A glutamate on a β-strand, with an isoleucine and a leucine nearby, gives this site a charged landmark beside a hydrophobic patch. The target is a carboxypeptidase regulatory-like domain-containing protein from Rubinisphaera brasiliensis, and the binder is an antibody Fv. All structures and binding outcomes here are computed, not measured.

Target: MRVSIAAVLTAFSLFLTGCGGGGDTPDLGKVYGKVTIDGNPAASVLVTYTPAAGGRQSIGETGPDGSYQLVYSSDNMGAIIGEHNVTISSIVELDPESADTMNPGSSVPKEYLDVTKTVTVDAGSNEIDLTYP

Starting design: VH: EVQLQESGPSLVKPSQTLSLTCSVTGDSITKGPSSWIRKFPGNKLEYMGYIYNEDYDLYHPSLKSRISITRDTSKNQHYLQLSSVTTEDTATYYCANNGTIYWGEGTLVTVSA VL: DIVLTQSPATLSVTPGDSVSLSCRASQSVNGYLHWYQQKSHESPRLLIKYTNTLLSGIPSRFSGSGSGTDFTLSINSVETEDFGMYFCQQRYNFPYTFGGGTKLEIK

This is the structural model for those sequences.
Amino acid sequence: MRVSIAAVLTAFSLFLTGCGGGGDTPDLGKVYGKVTIDGNPAASVLVTYTPAAGGRQSIGETGPDGSYQLVYSSDNMGAIIGEHNVTISSIVELDPESADTMNPGSSVPKEYLDVTKTVTVDAGSNEIDLTYP
Amino acid sequence: EVQLQESGPSLVKPSQTLSLTCSVTGDSITKGPSSWIRKFPGNKLEYMGYIYNEDYDLYHPSLKSRISITRDTSKNQHYLQLSSVTTEDTATYYCANNGTIYWGEGTLVTVSA
Amino acid sequence: DIVLTQSPATLSVTPGDSVSLSCRASQSVNGYLHWYQQKSHESPRLLIKYTNTLLSGIPSRFSGSGSGTDFTLSINSVETEDFGMYFCQQRYNFPYTFGGGTKLEIK
Repeated sequence: MRVSIAAVLTAFSLFLTGCGGGGDTPDLGKVYGKVTIDGNPAASVLVTYTPAAGGRQSIGETGPDGSYQLVYSSDNMGAIIGEHNVTISSIVELDPESADTMNPGSSVPKEYLDVTKTVTVDAGSNEIDLTYP
Repeated sequence: EVQLQESGPSLVKPSQTLSLTCSVTGDSITKGPSSWIRKFPGNKLEYMGYIYNEDYDLYHPSLKSRISITRDTSKNQHYLQLSSVTTEDTATYYCANNGTIYWGEGTLVTVSA
Repeated sequence: DIVLTQSPATLSVTPGDSVSLSCRASQSVNGYLHWYQQKSHESPRLLIKYTNTLLSGIPSRFSGSGSGTDFTLSINSVETEDFGMYFCQQRYNFPYTFGGGTKLEIK
């Protein structure tokens, strides 16, 4: 299989000129909260909000106290107003045999990687805590 | 062991597009964000942006109109495109994976007429 | 953008000295503060994530502390391999930003 450099450059040029950015940013709500896993704050977790009705995802990374806030785009915080499917994943899970005792938010247990939570994002600020189980 | 290596031109003329490739071995690039960072003369570091997946990328606001980060998961590579370069884009360019845990060796790119 | 100010710009020490490097943020970064080391002709290496969590393989003489806007990287009994540049980075708000660096050099 060949990946043409010319094809990649063409896509980049169109993207960089902003031809696809038609000026309609959807209505967003700011989102923050905490992730807990088995009763403990979960650090180094990627939190992904996917709009149920379609549209761009929003992603946040949890900090040392399990807190997160969502980023929609380079210019906008938050997530599209409406229902979202929420999933979590681990950022630092590279080698299951490597013990990193200095990483307080270690891996997301496999049973929670397939869990999808449904939440609603309203206008304004939304505090949405995610608890696993 | 995870290894990253940047490749591409070391000299680019103003107004051209800078294109770099990051080749990753030792783990899949799909396990976390793939990002690019540059270091200007004088040791100033700038986080340029990242791609999480084909549906989500995020770029530094000052570069947003000129930057694209893409990936090819079958080749385990990700790519930086920076258009309309000026001499102010002269820097050492690094690729990084899984946040910024793994860094490439860096490649100096000079933008000069 | 969150500005990170590192001080001092240069710190000259003798091996065996203990040192502290400062990073101050223009607004709270809620503990999303990371420390990198970059030796001459090398790539940056992440030492500490989330204020005080050492990465695997980083010597225990390195430690991090702080909260809110004020953060410190401490090196207890500097060794010759520790000389180089140290950068802080915040990953609380995009764009993620780095401090201007502190050069740790031999006296």

Binder residues carry HC (heavy chain) or LC (light chain) and are numbered sequentially along each chain; unlabelled residues are the target's. Initially, that glutamate, Glu61, meets LC Tyr32, LC Tyr50 and LC Arg91, while CDR-H2 covers Arg56 through Ile59. Each candidate is built on and compared with the template, the best design so far.

Q: What is the predicted binding outcome of HC N98Y + LC F94W?

A: No meaningful shift, so the template stays. Glancing contacts become packing, HC Tyr98 against Val92 and LC Trp94 against Ser74, but the pose moves and the added bulk brings no net gain.

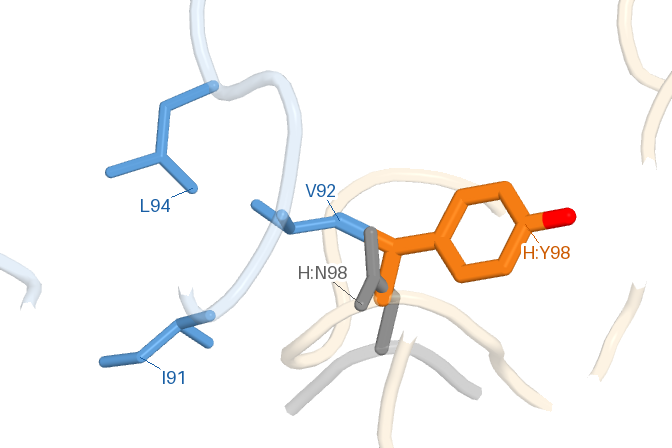
HC N98Y is shown near Ile91, Val92 and Leu94, with the old side chain gray, the new one orange and target residues blue. Dashes in these pictures mark polar contacts in a single prediction; the text follows the consensus of the predictions, so the two can differ.

Q: Would swapping the template for HC E54D + LC N30S improve predicted binding?

A: Yes, and both mutations are kept. HC position 54 has no stable contact either way, while LC position 30 loses its Ser67 hydrogen bond and only grazes Pro64. The benefit may be indirect: the binder repositions, and HC Tyr52 gains a hydrogen bond to Ser89.

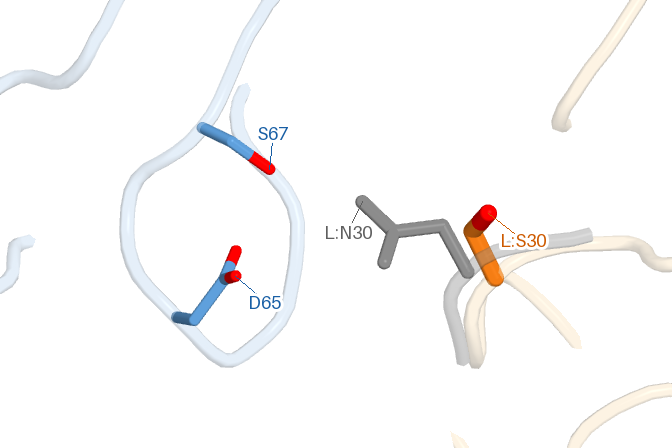
LC N30S is shown with Asp65 and Ser67.

Q: Does HC N53Y + HC D57Y reduce affinity?

A: Yes, predicted affinity falls sharply, and the template stays. In CDR-H2, HC Asn53 brushes Thr48 and Gln57, while HC Asp57 holds Arg56 by a salt bridge and a backbone hydrogen bond. The candidate cannot be placed reliably, so lost charge and crowding are only possible explanations.

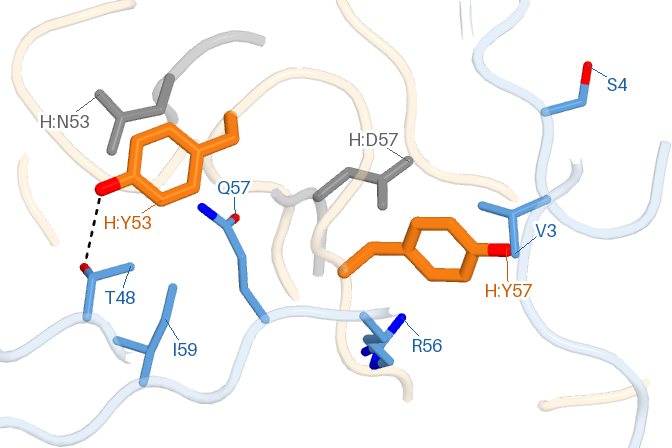
HC N53Y + HC D57Y is shown with Thr48, Arg56, Gln57 and Ile59.

Q: Is HC T30S + HC S34W worse at binding than the template?

A: No, it is predicted to be better and becomes the template. Neither CDR-H1 position steadily touches the target, before or after, so direct contacts do not explain this. HC Tyr52 switches its hydrogen bond from Ser89 to Thr48, perhaps reflecting subtly reshaped loops.

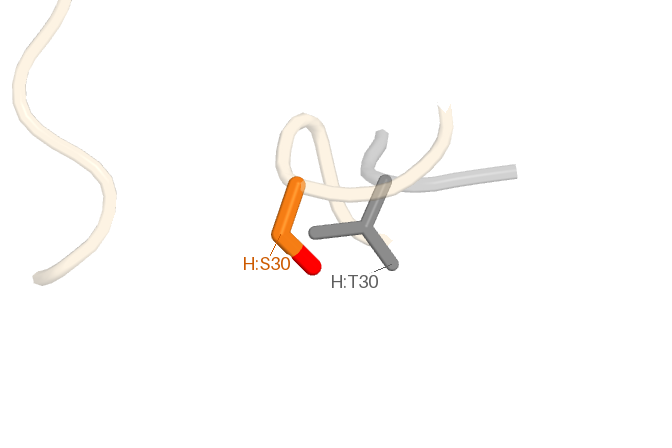
HC T30S is shown with no target residue close enough to draw.

Q: Does the antibody bind better with HC N98I + HC I101Y?

A: No, the prediction is about the same, and neither is kept. In CDR-H3, HC Ile98 loosens the packing on Ile91, and HC position 101 trades Glu93 for Val92 and Asn103. HC Lys64 also stops packing against Asp75. Gains and losses may cancel.

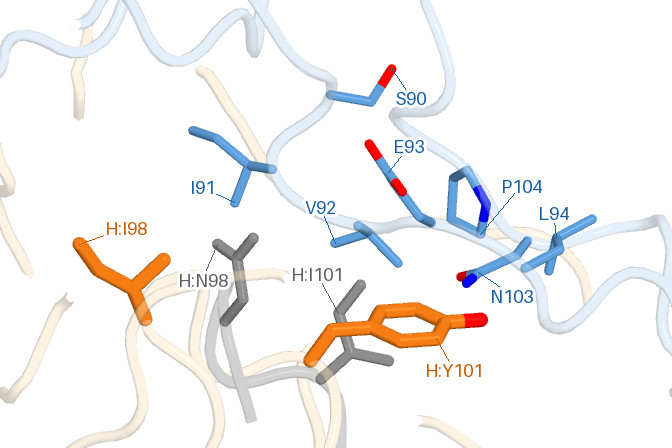
HC N98I + HC I101Y is shown with Ile91, Val92, Glu93 and Asn103.

Q: Could HC Y52I + HC L58D weaken the interaction?

A: Yes, it is expected to weaken it greatly, so the template stands. HC Tyr52 rests on Leu46 and Ile59 and bonds to Thr48, while HC Leu58 covers Val71 and Ser73. No dependable pose emerges afterward. Removing the ring or placing a charge beside valine could each be costly.

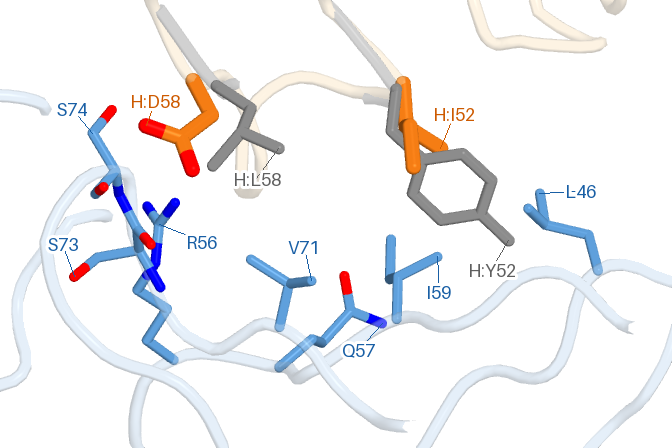
HC Y52I + HC L58D is overlaid on the earlier pose, near Leu46, Ile59, Val71 and Ser73.

Q: What is the computed outcome of HC D55G + HC Y56F?

A: A large reduction in binding; both are dropped. HC Gly55 gives up a faint Arg56 contact. HC Phe56 still lies against Arg56, Gln57 and Ile59 but lacks the hydroxyl that bonds to the Val71 backbone. The pose shifts, costing contacts elsewhere with Leu46, Thr48 and Gln57. The missing hydroxyl or glycine's flexibility may unsettle CDR-H2.

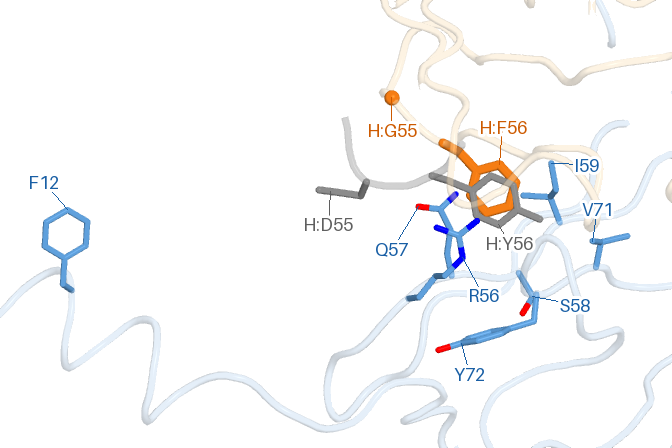
HC D55G + HC Y56F is shown with Arg56, Gln57, Ile59 and Val71.

Q: Would replacing the template with HC D55W + LC Y32K improve binding?

A: No, it is a predicted setback and is discarded. HC position 55 only skims Arg56 either way. In CDR-L1, LC Tyr32 lies along Glu61 through Pro64 and bonds to the backbones of Glu61, Gly63 and Ser67. Lysine keeps only the Glu61 bond and packing on Thr62 and Gly63, suggesting that a flexible, charged chain covers this surface poorly.

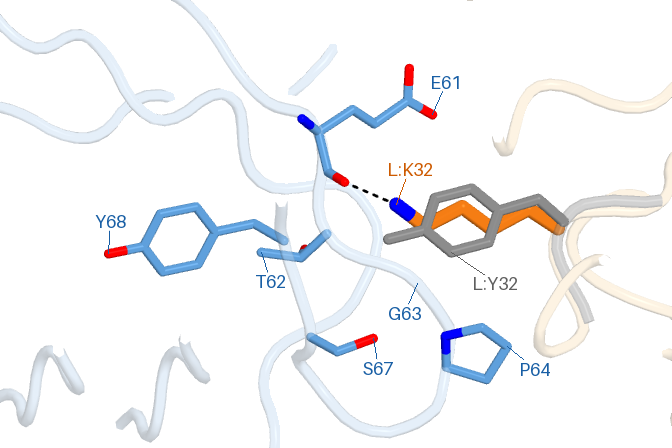
LC Y32K is shown with Glu61 through Pro64 and Ser67.

Q: Does HC Y50R + HC Y59F reduce affinity?

A: Yes, modelled affinity drops steeply, and the template stays. HC Arg50 replaces a slight Ile59 contact with a salt bridge to Glu61, but the pose moves. HC position 59 loses its backbone bond to Ser74, as does LC Tyr92 to Gln69. The new charge pair may pull the binder out of register.

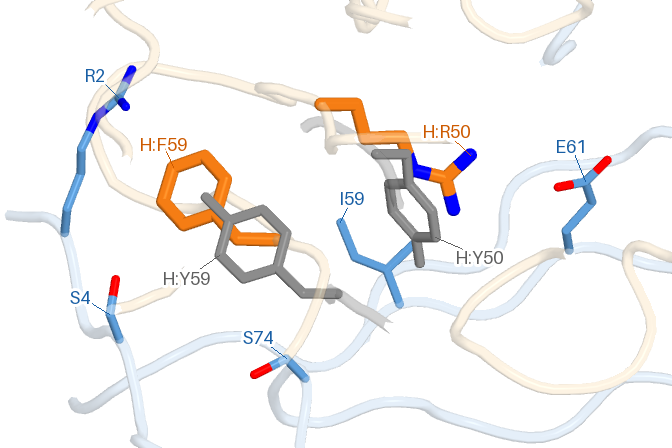
HC Y50R + HC Y59F is shown with Ile59, Glu61 and Ser74.

Q: Is HC D57P + HC Y102F worse at binding than the template?

A: Yes, far worse by prediction, so neither is retained. HC Asp57 bonds through its backbone to Arg56, and HC Tyr102 packs against Leu94 and bonds to its backbone. Proline restricts the loop and phenylalanine lacks a hydroxyl, but the candidate's placement is too uncertain to show which matters.

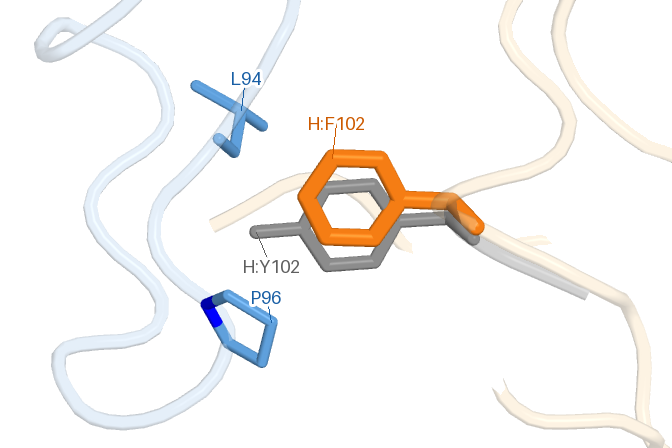
HC Y102F is shown with Leu94 and Pro96.

Q: Does the antibody bind better with HC L58N + LC Y32F?

A: No, computed binding is much worse, and the template holds. HC Asn58 keeps Ser73 but exchanges leucine's Val71 packing for hydrogen bonds to Arg56 and the Ser74 backbone. LC Phe32 retains most packing but none of tyrosine's hydrogen bonds. Either loss could be responsible.

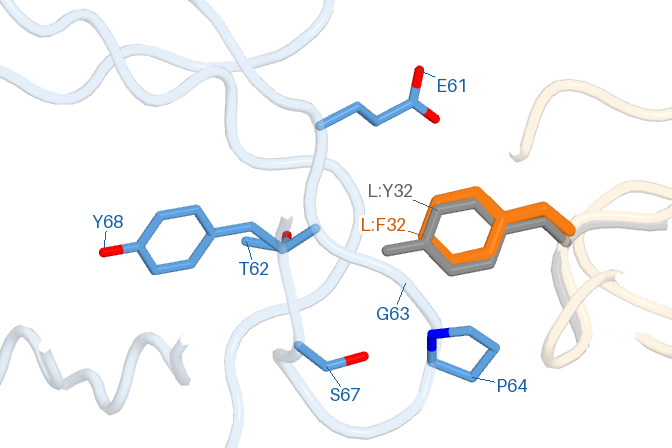
LC Y32F is shown with Glu61 through Pro64 and Ser67.

Q: Could HC N98Y + HC T100G weaken the interaction?

A: Unlikely; it is predicted to strengthen it, and both carry forward. HC Tyr98 keeps the Ile91 contact and adds packing and a hydrogen bond with Glu61, although some contacts with Pro64, Gln69 and Asp75 disappear. HC position 100 has no steady contact either way. Since the same tyrosine brings no gain alongside LC F94W, glycine or the intervening mutations may help position it.

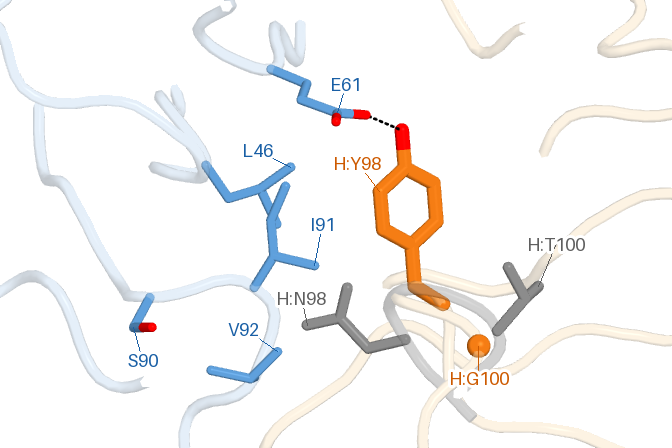
HC N98Y + HC T100G is shown with Leu46, Glu61 and Ile91.

Q: What is the predicted outcome of HC Y52F + LC Y32F?

A: No meaningful shift, leaving the template unchanged. HC Phe52 keeps Ile59 but releases Leu46 and Thr48, and LC Phe32 keeps its packing without the hydrogen bonds. Both hydroxyls seem dispensable here, which casts suspicion on HC L58N in the earlier pairing, although the templates differ.

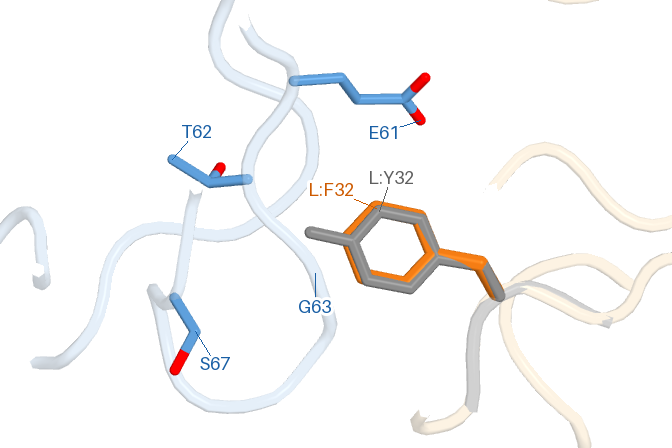
LC Y32F is shown near Glu61, Thr62, Gly63 and Ser67, with the old binder overlaid on the new pose.

Q: Would moving to HC D27F + HC I101Y improve binding?

A: No, it is a lateral change in the model and is not adopted. In CDR-H1, HC Phe27 retains Leu94 and removes a like-charge encounter with Asp95, but forfeits packing and a hydrogen bond there, perhaps an even trade. HC position 101 rests on Val92 either way.

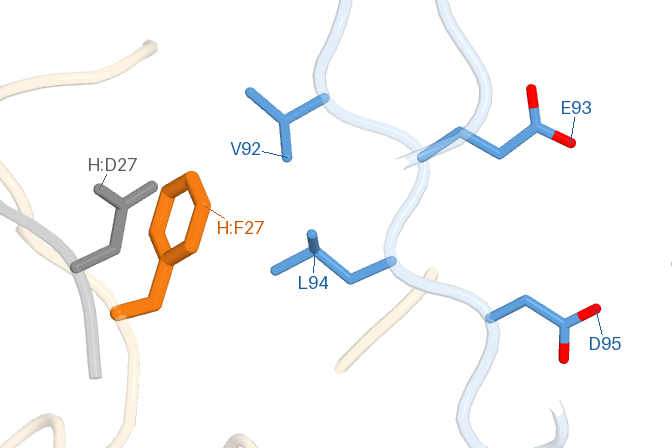
HC D27F is shown with Val92 through Asp95.

Q: Does HC Y50F + HC D55R + HC I101V reduce affinity?

A: No, predicted affinity increases, and this becomes the template. HC Phe50 turns a marginal Ile59 contact into packing. Where aspartate only grazes Arg56, HC Arg55 lies against Gln57 and bonds to the backbones of Gly55 and Gln57. HC Val101 preserves the Val92 contact. HC Asp57 regains its Arg56 salt bridge, while hydrogen bonds to Ser74 and Gln69 lapse. A snugger CDR-H2 is plausible, though no mutation is isolated.

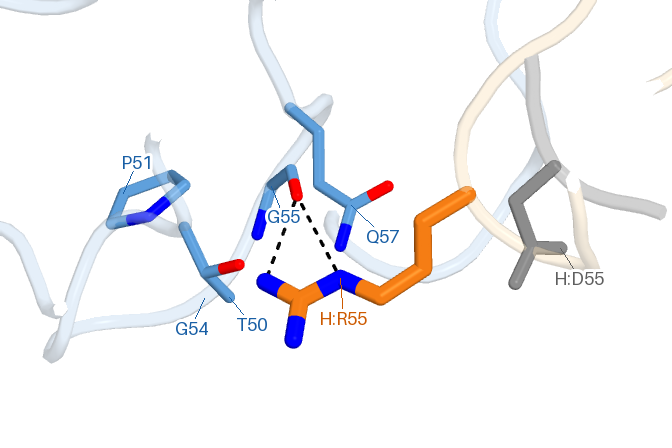
HC D55R is shown with Gly54, Gly55 and Gln57.

Q: Is LC Y50P + LC Y92G worse at binding than the template?

A: No, they are predicted to be comparable, and the template stays. LC Pro50 in CDR-L2 loses the Ser44 and Glu61 hydrogen bonds and touches only Pro64, while LC Gly92 in CDR-L3 releases Gln69. New bonds from HC Asn97 and HC Gly99 to the Ile91 backbone may compensate.

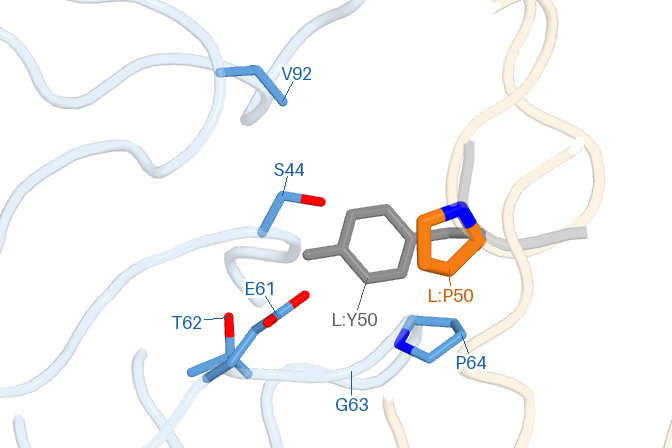
LC Y50P is shown with Ser44, Glu61 and Pro64.

Q: Does the antibody bind better with LC S30K + LC Y32L?

A: No, expected binding is about the same, and neither is kept. LC position 30 still just brushes Pro64. LC Leu32 covers Glu61 and Gly63 but loses Thr62 and tyrosine's hydrogen bonds, possibly offset as LC Tyr92 and LC Asn93 gain contacts with Gln69.

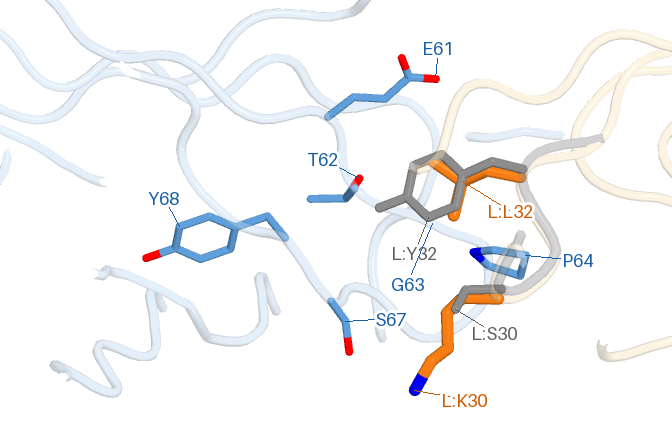
LC S30K + LC Y32L is shown with Glu61, Gly63, Pro64 and Ser67.

The best design, predicted to bind far better than the start, carries HC T30S + S34W + Y50F + E54D + D55R + N98Y + T100G + I101V, together with LC N30S.

Final design: VH: EVQLQESGPSLVKPSQTLSLTCSVTGDSISKGPWSWIRKFPGNKLEYMGFIYNDRYDLYHPSLKSRISITRDTSKNQHYLQLSSVTTEDTATYYCANYGGVYWGEGTLVTVSA VL: DIVLTQSPATLSVTPGDSVSLSCRASQSVSGYLHWYQQKSHESPRLLIKYTNTLLSGIPSRFSGSGSGTDFTLSINSVETEDFGMYFCQQRYNFPYTFGGGTKLEIK

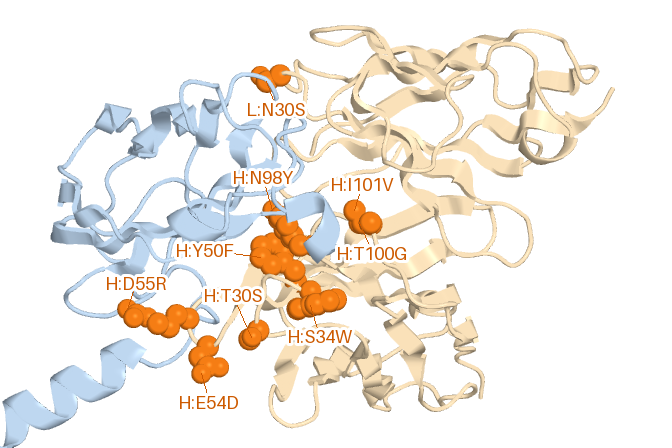
The whole final complex shows the target in pale blue, the binder in pale orange and mutated side chains as orange spheres.

The predictions favor an interface anchored by CDR-H2: aromatic rings at HC 50 and 52 against Ile59, tyrosine at HC 56 reaching the Val71 backbone, aspartate at HC 57 facing Arg56, and hydrophobic leucine at HC 58. They also favor arginine at HC 55 beside Gln57, and tyrosine at HC 98 on Ile91 with glycine at HC 100. These preferences are inferred from grouped mutations.

Around Glu61, LC Arg91 supplies a salt bridge, while LC Tyr32 and LC Tyr50 are more replaceable than their contacts suggest; an uncharged packing residue seems sufficient at LC 32. The predictions disfavor combinations that put lysine there, arginine at HC 50 or polar residues at HC 58, or that remove the HC 52 ring, the HC 56 hydroxyl or the HC 57 aspartate.